# A nanobody against a fibronectin type-III domain of collagen XX

How does a protein grip a surface where hydrophobic side chains lie among charged ones? Covering the oily groups is favorable, but every charge buried along with them loses water and needs a partner in return. That was the problem posed by the strands and loops of a fibronectin type-III domain from the human collagen alpha-1(XX) chain.

The target sequence was: SPSQLSMTELPGDAVQLAWVAAAPSGVLVYQITWTPLGEGKAHEISVPGNLGTAVLPGLGRHTEYDVTILAYYRDGARSDPVSLRYTPST

The starting binder, a 125-residue nanobody, was: QVQLQESGGGLVQAGGSLRLSCTTSGFTFSSYDMSWFRQAPGEEREFVGEIQFFNGRTYYADSVKGRFTISRDNAKNTFYLQMNSLKTEDTAVYYCARFNIRYTSEIRPGAYDPWGQGTQVTVSS

In silico complex, binder last:
Amino acid sequence: SPSQLSMTELPGDAVQLAWVAAAPSGVLVYQITWTPLGEGKAHEISVPGNLGTAVLPGLGRHTEYDVTILAYYRDGARSDPVSLRYTPST
Amino acid sequence: QVQLQESGGGLVQAGGSLRLSCTTSGFTFSSYDMSWFRQAPGEEREFVGEIQFFNGRTYYADSVKGRFTISRDNAKNTFYLQMNSLKTEDTAVYYCARFNIRYTSEIRPGAYDPWGQGTQVTVSS
């Protein structure tokens, strides 16, 4: 699983998610979702497995999100998901 | 609203073929792994097969390998289960389901949300 998830607010409405790469090595794709805990649509992006950060657009202020990341490997195996709860401040 | 709807079930003789469809709406279909499960009376839902979103790779339960094939058409938000060489043991309600990364990586019913309502497949001898 990817580990050590952190969020850093960026200029505008963007937030950067950062993580330590999943073990074992050989991740092809990370899929990331962010879902408001109340009513609202889940959002998703996929990034190449050689990355350790992603920019998540469009998070609403004062809305708490479940932010989840999962790795896909070359053989199609999936890592366990890792999540954090995040509320943008400004 | 996220919706899944199966179609194409019916009665077929052993050795025959059926093609099931799962039509989806309300989400970015091309970004999700999609699976077929089945449930015979008195049994738990059983994994049949899955197609992964990013590479189109398919996986099948041992009981159906070589007989069943999954495909997807992202333009139509639909994926299919082609069932050949059907056996009476294949009789079940067939469900399509969307993989949800928030729950678990394991291939089991708890990893999927939402589900379709199911379509009956009956294989007579």

All structures and binding effects here were computed, and would need confirming by experiment. Numbering runs sequentially along each chain, without an antibody scheme. Each mutant was compared with the parent sequence, meaning the best design up to that point.

## The target's acidic residues and their neighbors

We begin with the binder carrying S31R and Y103N, which was predicted to fall far short of the parent sequence. In CDR1, Ser31 had lain against target Glu44 and hydrogen-bonded through its backbone to target Gln31, while Tyr103 in CDR3 only grazed target Pro81. No reliable complex emerged, and neither substitution could be singled out.

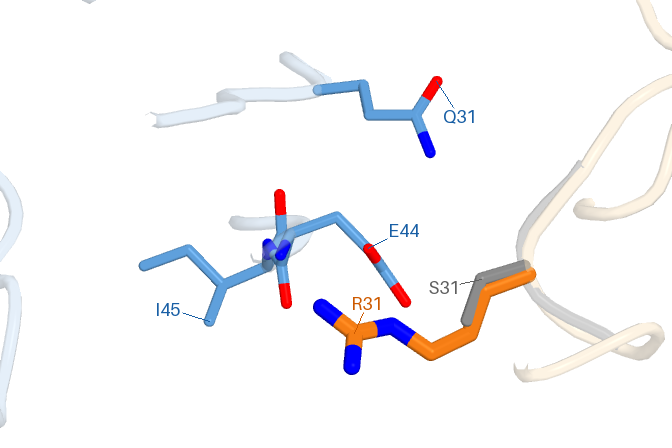
S31R is overlaid on the parent pose, with the old side chain gray, the new one orange, and target Gln31, Glu44 and Ile45 blue. Here and below, any dashes link polar atoms that lie close in one sampled model; the description keeps to bonds found in a majority of the models.

With F99Q and S105Y in place, the binder also fared far worse in the prediction. Its Phe99 had covered target Leu70 and Arg78, and its Ser105 had hydrogen-bonded to target Asp80. Losing a hydrophobic ring or crowding that target loop could have been responsible, but the mutant's placement was too uncertain to tell.

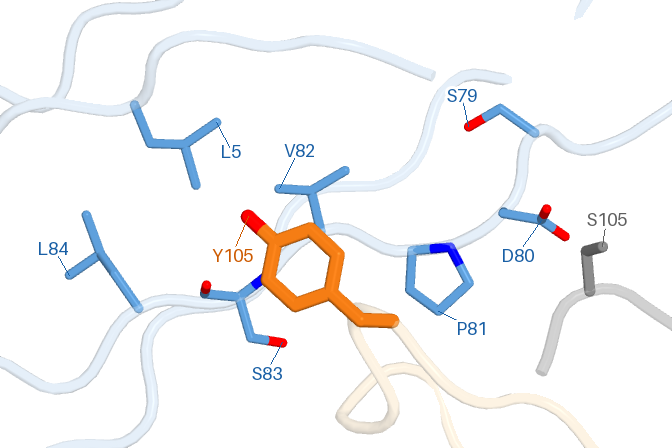
S105Y is overlaid on the parent pose near target Ser79, Asp80 and Pro81.

When Y32W and Y59L were introduced, computed binding stayed about the same, and the parent sequence was kept. Binder Trp32 rested on target Ala42, giving up tyrosine's hydrogen bond to target Glu44. Binder Leu59 lost the bonds to the target backbone at Asp75 and Gly76, while binder Arg57 shifted its bond from the backbone of Arg74 to that of Asp75. Apparently neither tyrosine hydroxyl was indispensable.

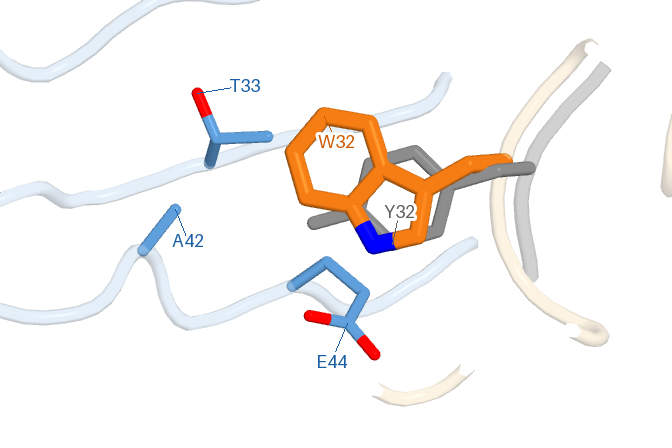
Y32W appears beside target Thr33, Ala42 and Glu44.

The S105G mutant was expected to associate far less readily than the parent sequence. Binder Ser105 had leaned on target Arg78 while bonding to Asp80, and with glycine no dependable pose was found. Glycine removes a side chain and loosens the backbone, which this version of the binder seemed unable to absorb.

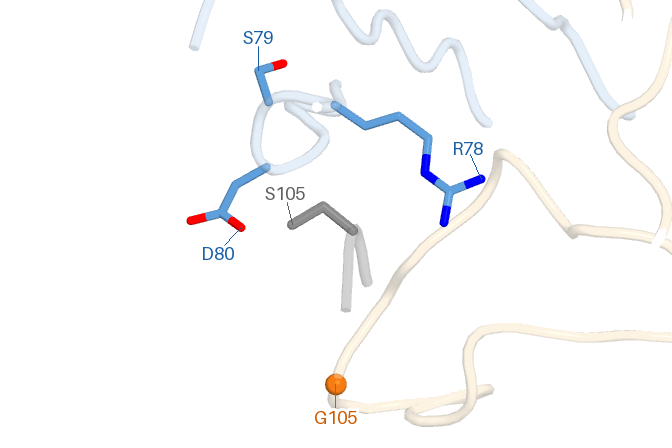
S105G is overlaid on the parent pose beside target Arg78, Ser79 and Asp80.

## CDR3 and the target's strands

Next came the binder carrying T104S, which was predicted to outperform the parent sequence. Both threonine and serine merely brushed target Pro81, but contacts appeared elsewhere: binder Ile101 reached target Ile69, binder Arg102 met target Thr35, and binder Arg57 bonded to the backbone of target Asp75. Removing threonine's branch may have let the loop settle differently. T104S was carried forward.

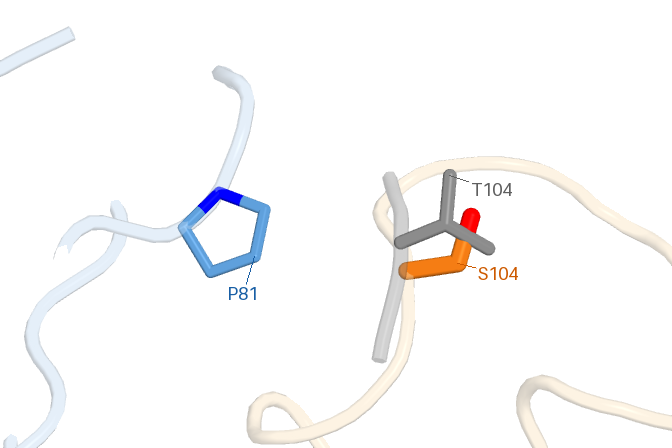
T104S appears beside target Pro81.

With R102Y and S105D in place, modelled binding dropped sharply, and no convincing complex remained. Binder Arg102 had formed a salt bridge with target Asp66, which tyrosine cannot replace. The other substitution put a negative charge where serine had bonded to target Asp80. Either change could have suited these acidic partners poorly.

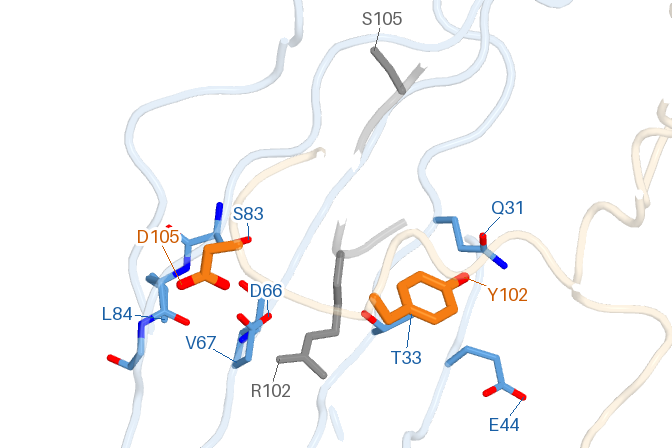
R102Y and S105D are overlaid on the parent pose, with target residues including Asp66, Ser83 and Arg85.

When I101Y was introduced, predicted binding improved. Isoleucine had lain across target Gln31, Thr33, Thr68, Ile69 and Leu70. Tyrosine gave up Thr68 and Ile69 but reached target Tyr72, suggesting that a broad, flat ring suited this face of the sheet. I101Y joined the parent sequence.

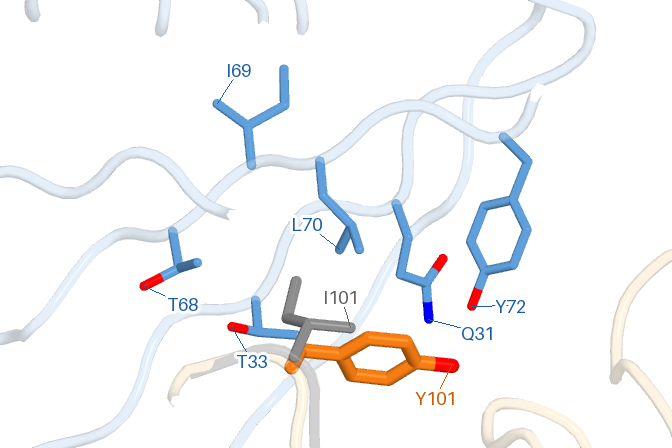
I101Y appears among target Gln31, Thr33, Leu70 and Tyr72.

The mutant combining Q52F with Y101I was expected to associate less readily. In CDR2, Phe52 touched target Tyr72, Gly76 and Arg78 but lacked glutamine's hydrogen bond to the Gly76 backbone. Binder Ile101 returned to its earlier contacts, without target Tyr72. Either loss might have contributed.

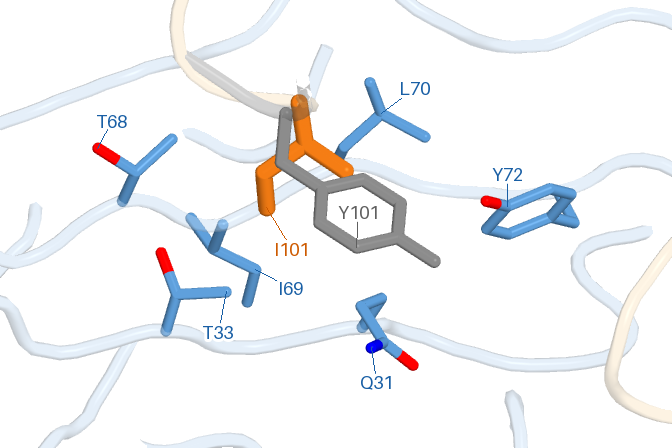
Y101I appears among target Gln31, Thr68, Leu70 and Tyr72.

## Around target Tyr72 and Arg78

The binder carrying E106R was predicted to perform far below the parent sequence and could not be placed with confidence. Its Glu106 had made only glancing contact with target Arg78, so packing explained little. Charges act at a distance, however, and the reversal may have turned attraction into repulsion.

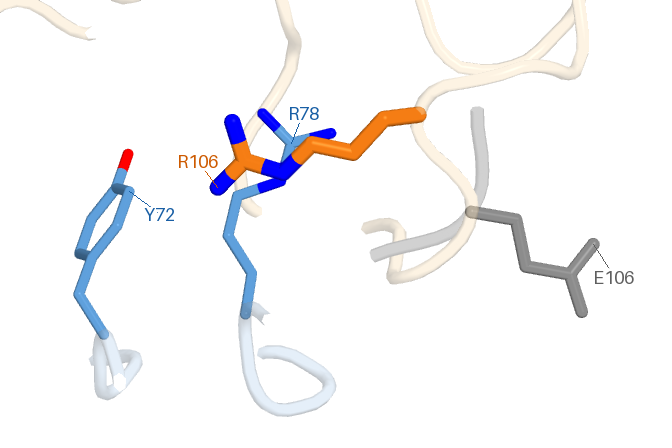
E106R is overlaid on the parent pose near target Tyr72 and Arg78.

With D33S in place, computed binding was again much poorer, with no trustworthy pose. Binder Asp33 had done two jobs, hydrogen-bonding to target Tyr72 and forming a salt bridge with target Arg78. Serine, shorter and uncharged, presumably could not do both.

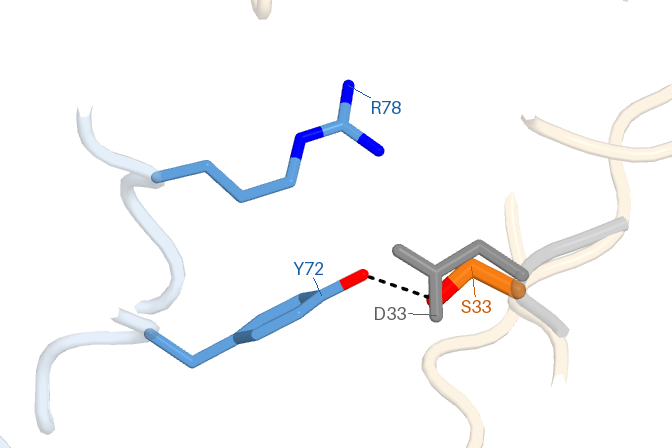
D33S appears beside target Tyr72 and Arg78.

When Y101E was introduced, predicted binding weakened greatly, and the binder's position became uncertain. Its tyrosine ring had covered a patch that included target Leu70 and Tyr72. A carboxylate there would probably shed water with no opposite charge to compensate.

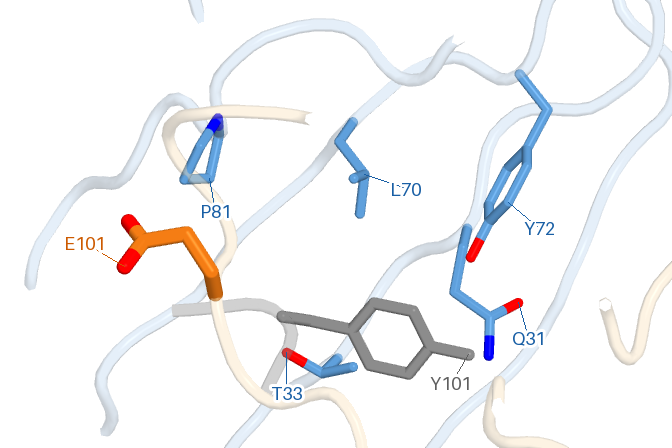
Y101E is overlaid on the parent pose near target Gln31, Thr33, Leu70 and Tyr72.

The mutant combining Y59I with S105G was expected to associate more readily than the parent sequence. Binder position 59 only skimmed target Gly76, before and after. Where Ser105 had bonded to target Asp80, Gly105 used its backbone to bond to both Arg78 and Asp80. New hydrogen bonds also joined binder Thr28 to target Lys41 and binder Tyr101 to target Gln31.

Recall that S105G alone had fared very badly in the starting design. Its effect seemingly depended on its company, whether Y59I or the nearby Ser104 and Tyr101. Neither new substitution could take sole credit, and both were carried forward.

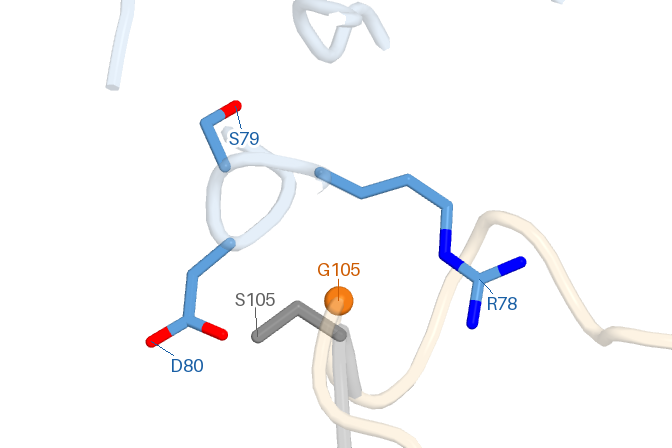
S105G appears beside target Arg78, Ser79 and Asp80.

The binder carrying Y112W was predicted to fall far behind this new parent sequence, and it yielded no credible complex. Its Tyr112 had hydrogen-bonded to target Arg78. Tryptophan is bulkier and lacks the hydroxyl, so it may have disrupted the groups gathered around that arginine.

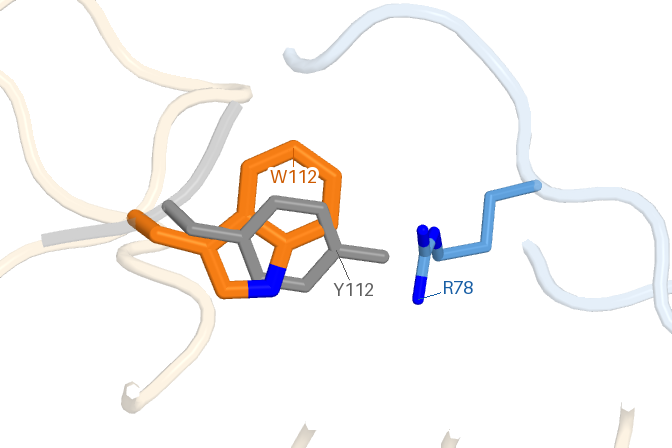
Y112W appears beside target Arg78.

## The CDR2 and CDR3 contacts

With R57K in place, the binder matched the parent sequence in the prediction. Its arginine had hovered at the edge of target Arg74, Asp75 and Gly76, whereas lysine settled against the latter two. The charge was conserved, the closer contact brought no evident benefit, and arginine stayed.

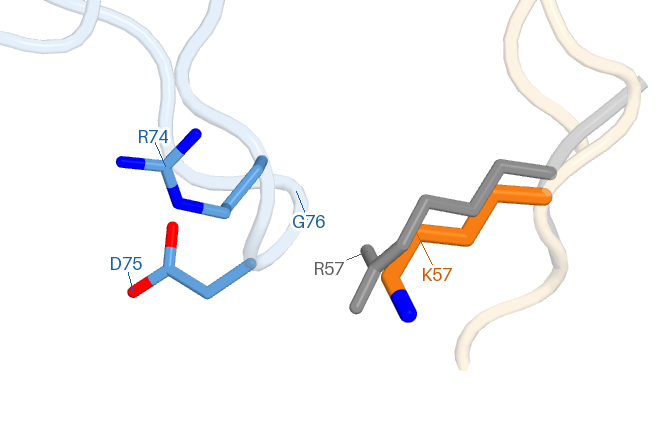
R57K appears beside target Arg74, Asp75 and Gly76.

When Y101I was introduced alone, modelled binding weakened. Isoleucine regained target Thr68 but lost the contact with target Tyr72 and the hydrogen bond to target Gln31. The bonds from binder Thr28 to target Lys41 and from binder Gly105 to target Asp80 also disappeared. The preference for tyrosine thus held in two backgrounds.

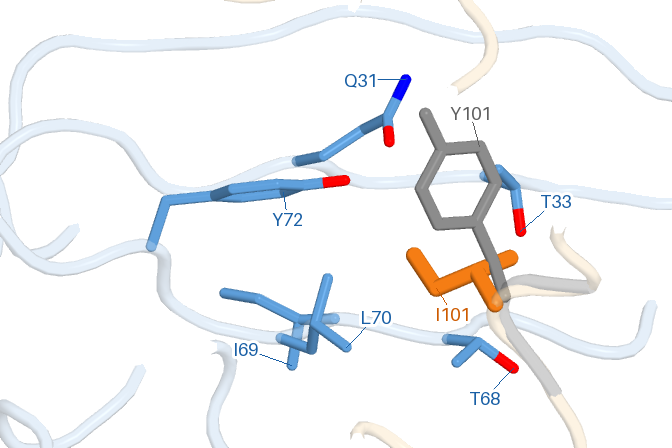
Y101I appears among target Gln31, Thr33, Thr68 and Tyr72.

The S104V mutant was expected to associate about as readily as the parent sequence and was not adopted. Binder Ser104 had by now acquired a hydrogen bond to target Asp80, whereas valine scarcely reached Asp80 and Pro81. That bond was apparently worth little, perhaps because water could replace it.

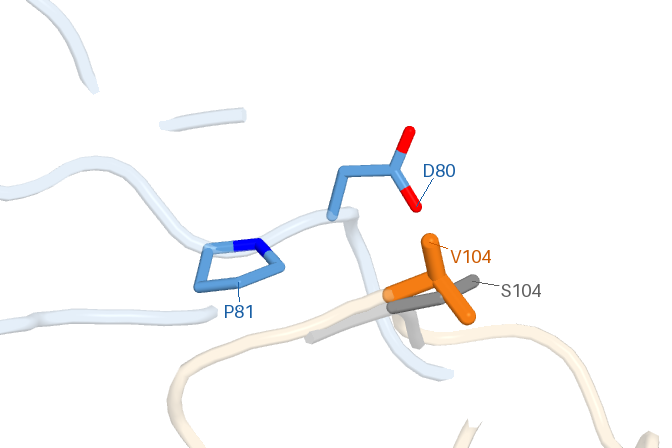
S104V appears beside target Asp80 and Pro81.

The binder carrying Q52R and Y103G was likewise predicted to match the parent sequence, which was retained. Its Arg52 preserved glutamine's contact with target Tyr72 and hydrogen bond to the target Gly76 backbone, possibly enough to tolerate the like charge of target Arg78 nearby. Binder position 103 remained at the fringe, by target Pro81.

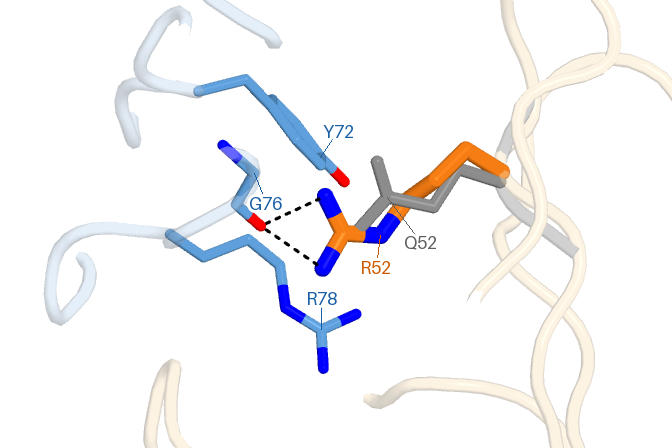
Q52R appears beside target Tyr72, Gly76 and Arg78.

With Q52D and Y101F in place, computed binding fell steeply, leaving no reliable pose. Binder Gln52 had bonded to the target Gly76 backbone, and binder Tyr101 to target Gln31. Aspartate cannot donate a hydrogen bond as glutamine can, and phenylalanine lacks the hydroxyl. Both bonds were plausibly at risk, but their costs could not be separated.

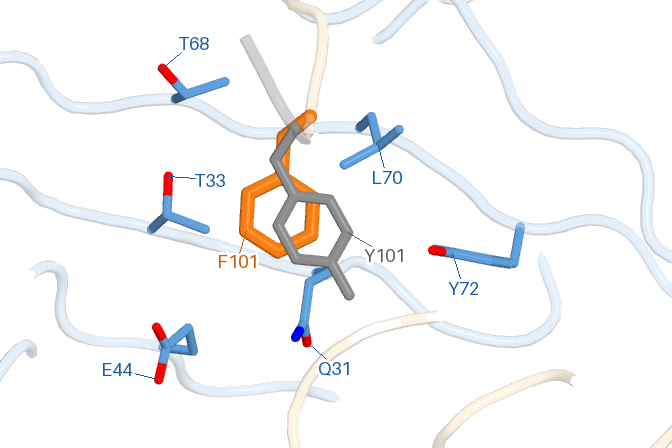
Y101F is overlaid on the parent pose near target Gln31, Thr33, Leu70 and Tyr72.

## The whole interface

The best design carried Y59I, I101Y, T104S and S105G, and was predicted to bind far better than the start, with a confidently modelled interface.

Its sequence was: QVQLQESGGGLVQAGGSLRLSCTTSGFTFSSYDMSWFRQAPGEEREFVGEIQFFNGRTIYADSVKGRFTISRDNAKNTFYLQMNSLKTEDTAVYYCARFNYRYSGEIRPGAYDPWGQGTQVTVSS

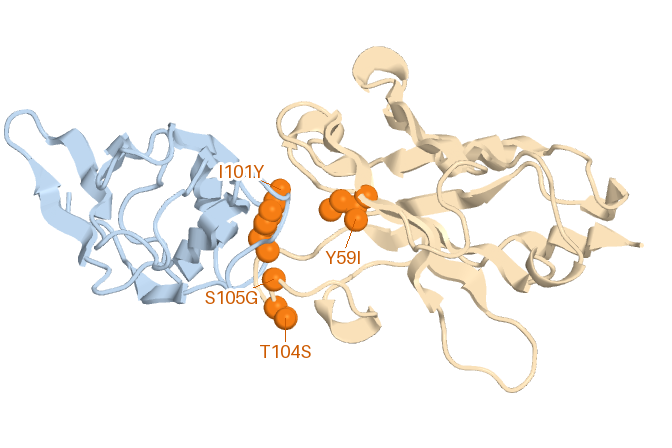
The final complex has the target in pale blue and the binder in pale orange, with side chains that differ from the start as orange spheres.

So what did this target want? First, the predictions favored acidic and hydrogen-bonding partners around target Arg78. The binder supplied salt bridges from Asp33 and Glu50, hydrogen bonds from Tyr112 and the Gly105 backbone, and a nearby negative charge from Glu106.

Second, they favored aromatic cover for the target's strands, provided by binder Phe53, Phe54, Phe99 and Tyr101. The evidence was clearest at position 101, where tyrosine beat isoleucine and far surpassed glutamate. The better designs also kept a hydrogen-bond donor at binder position 52 and Arg102 opposite target Asp66, although those positions were changed only in paired substitutions.

The predictions left room for variation at binder positions 32, 57, 59 and 104, and favored glycine at 105 only alongside other changes. They argued against removing the binder's acid at 33, reversing its charge at 106, enlarging its ring at 112, or placing a negative charge at 101.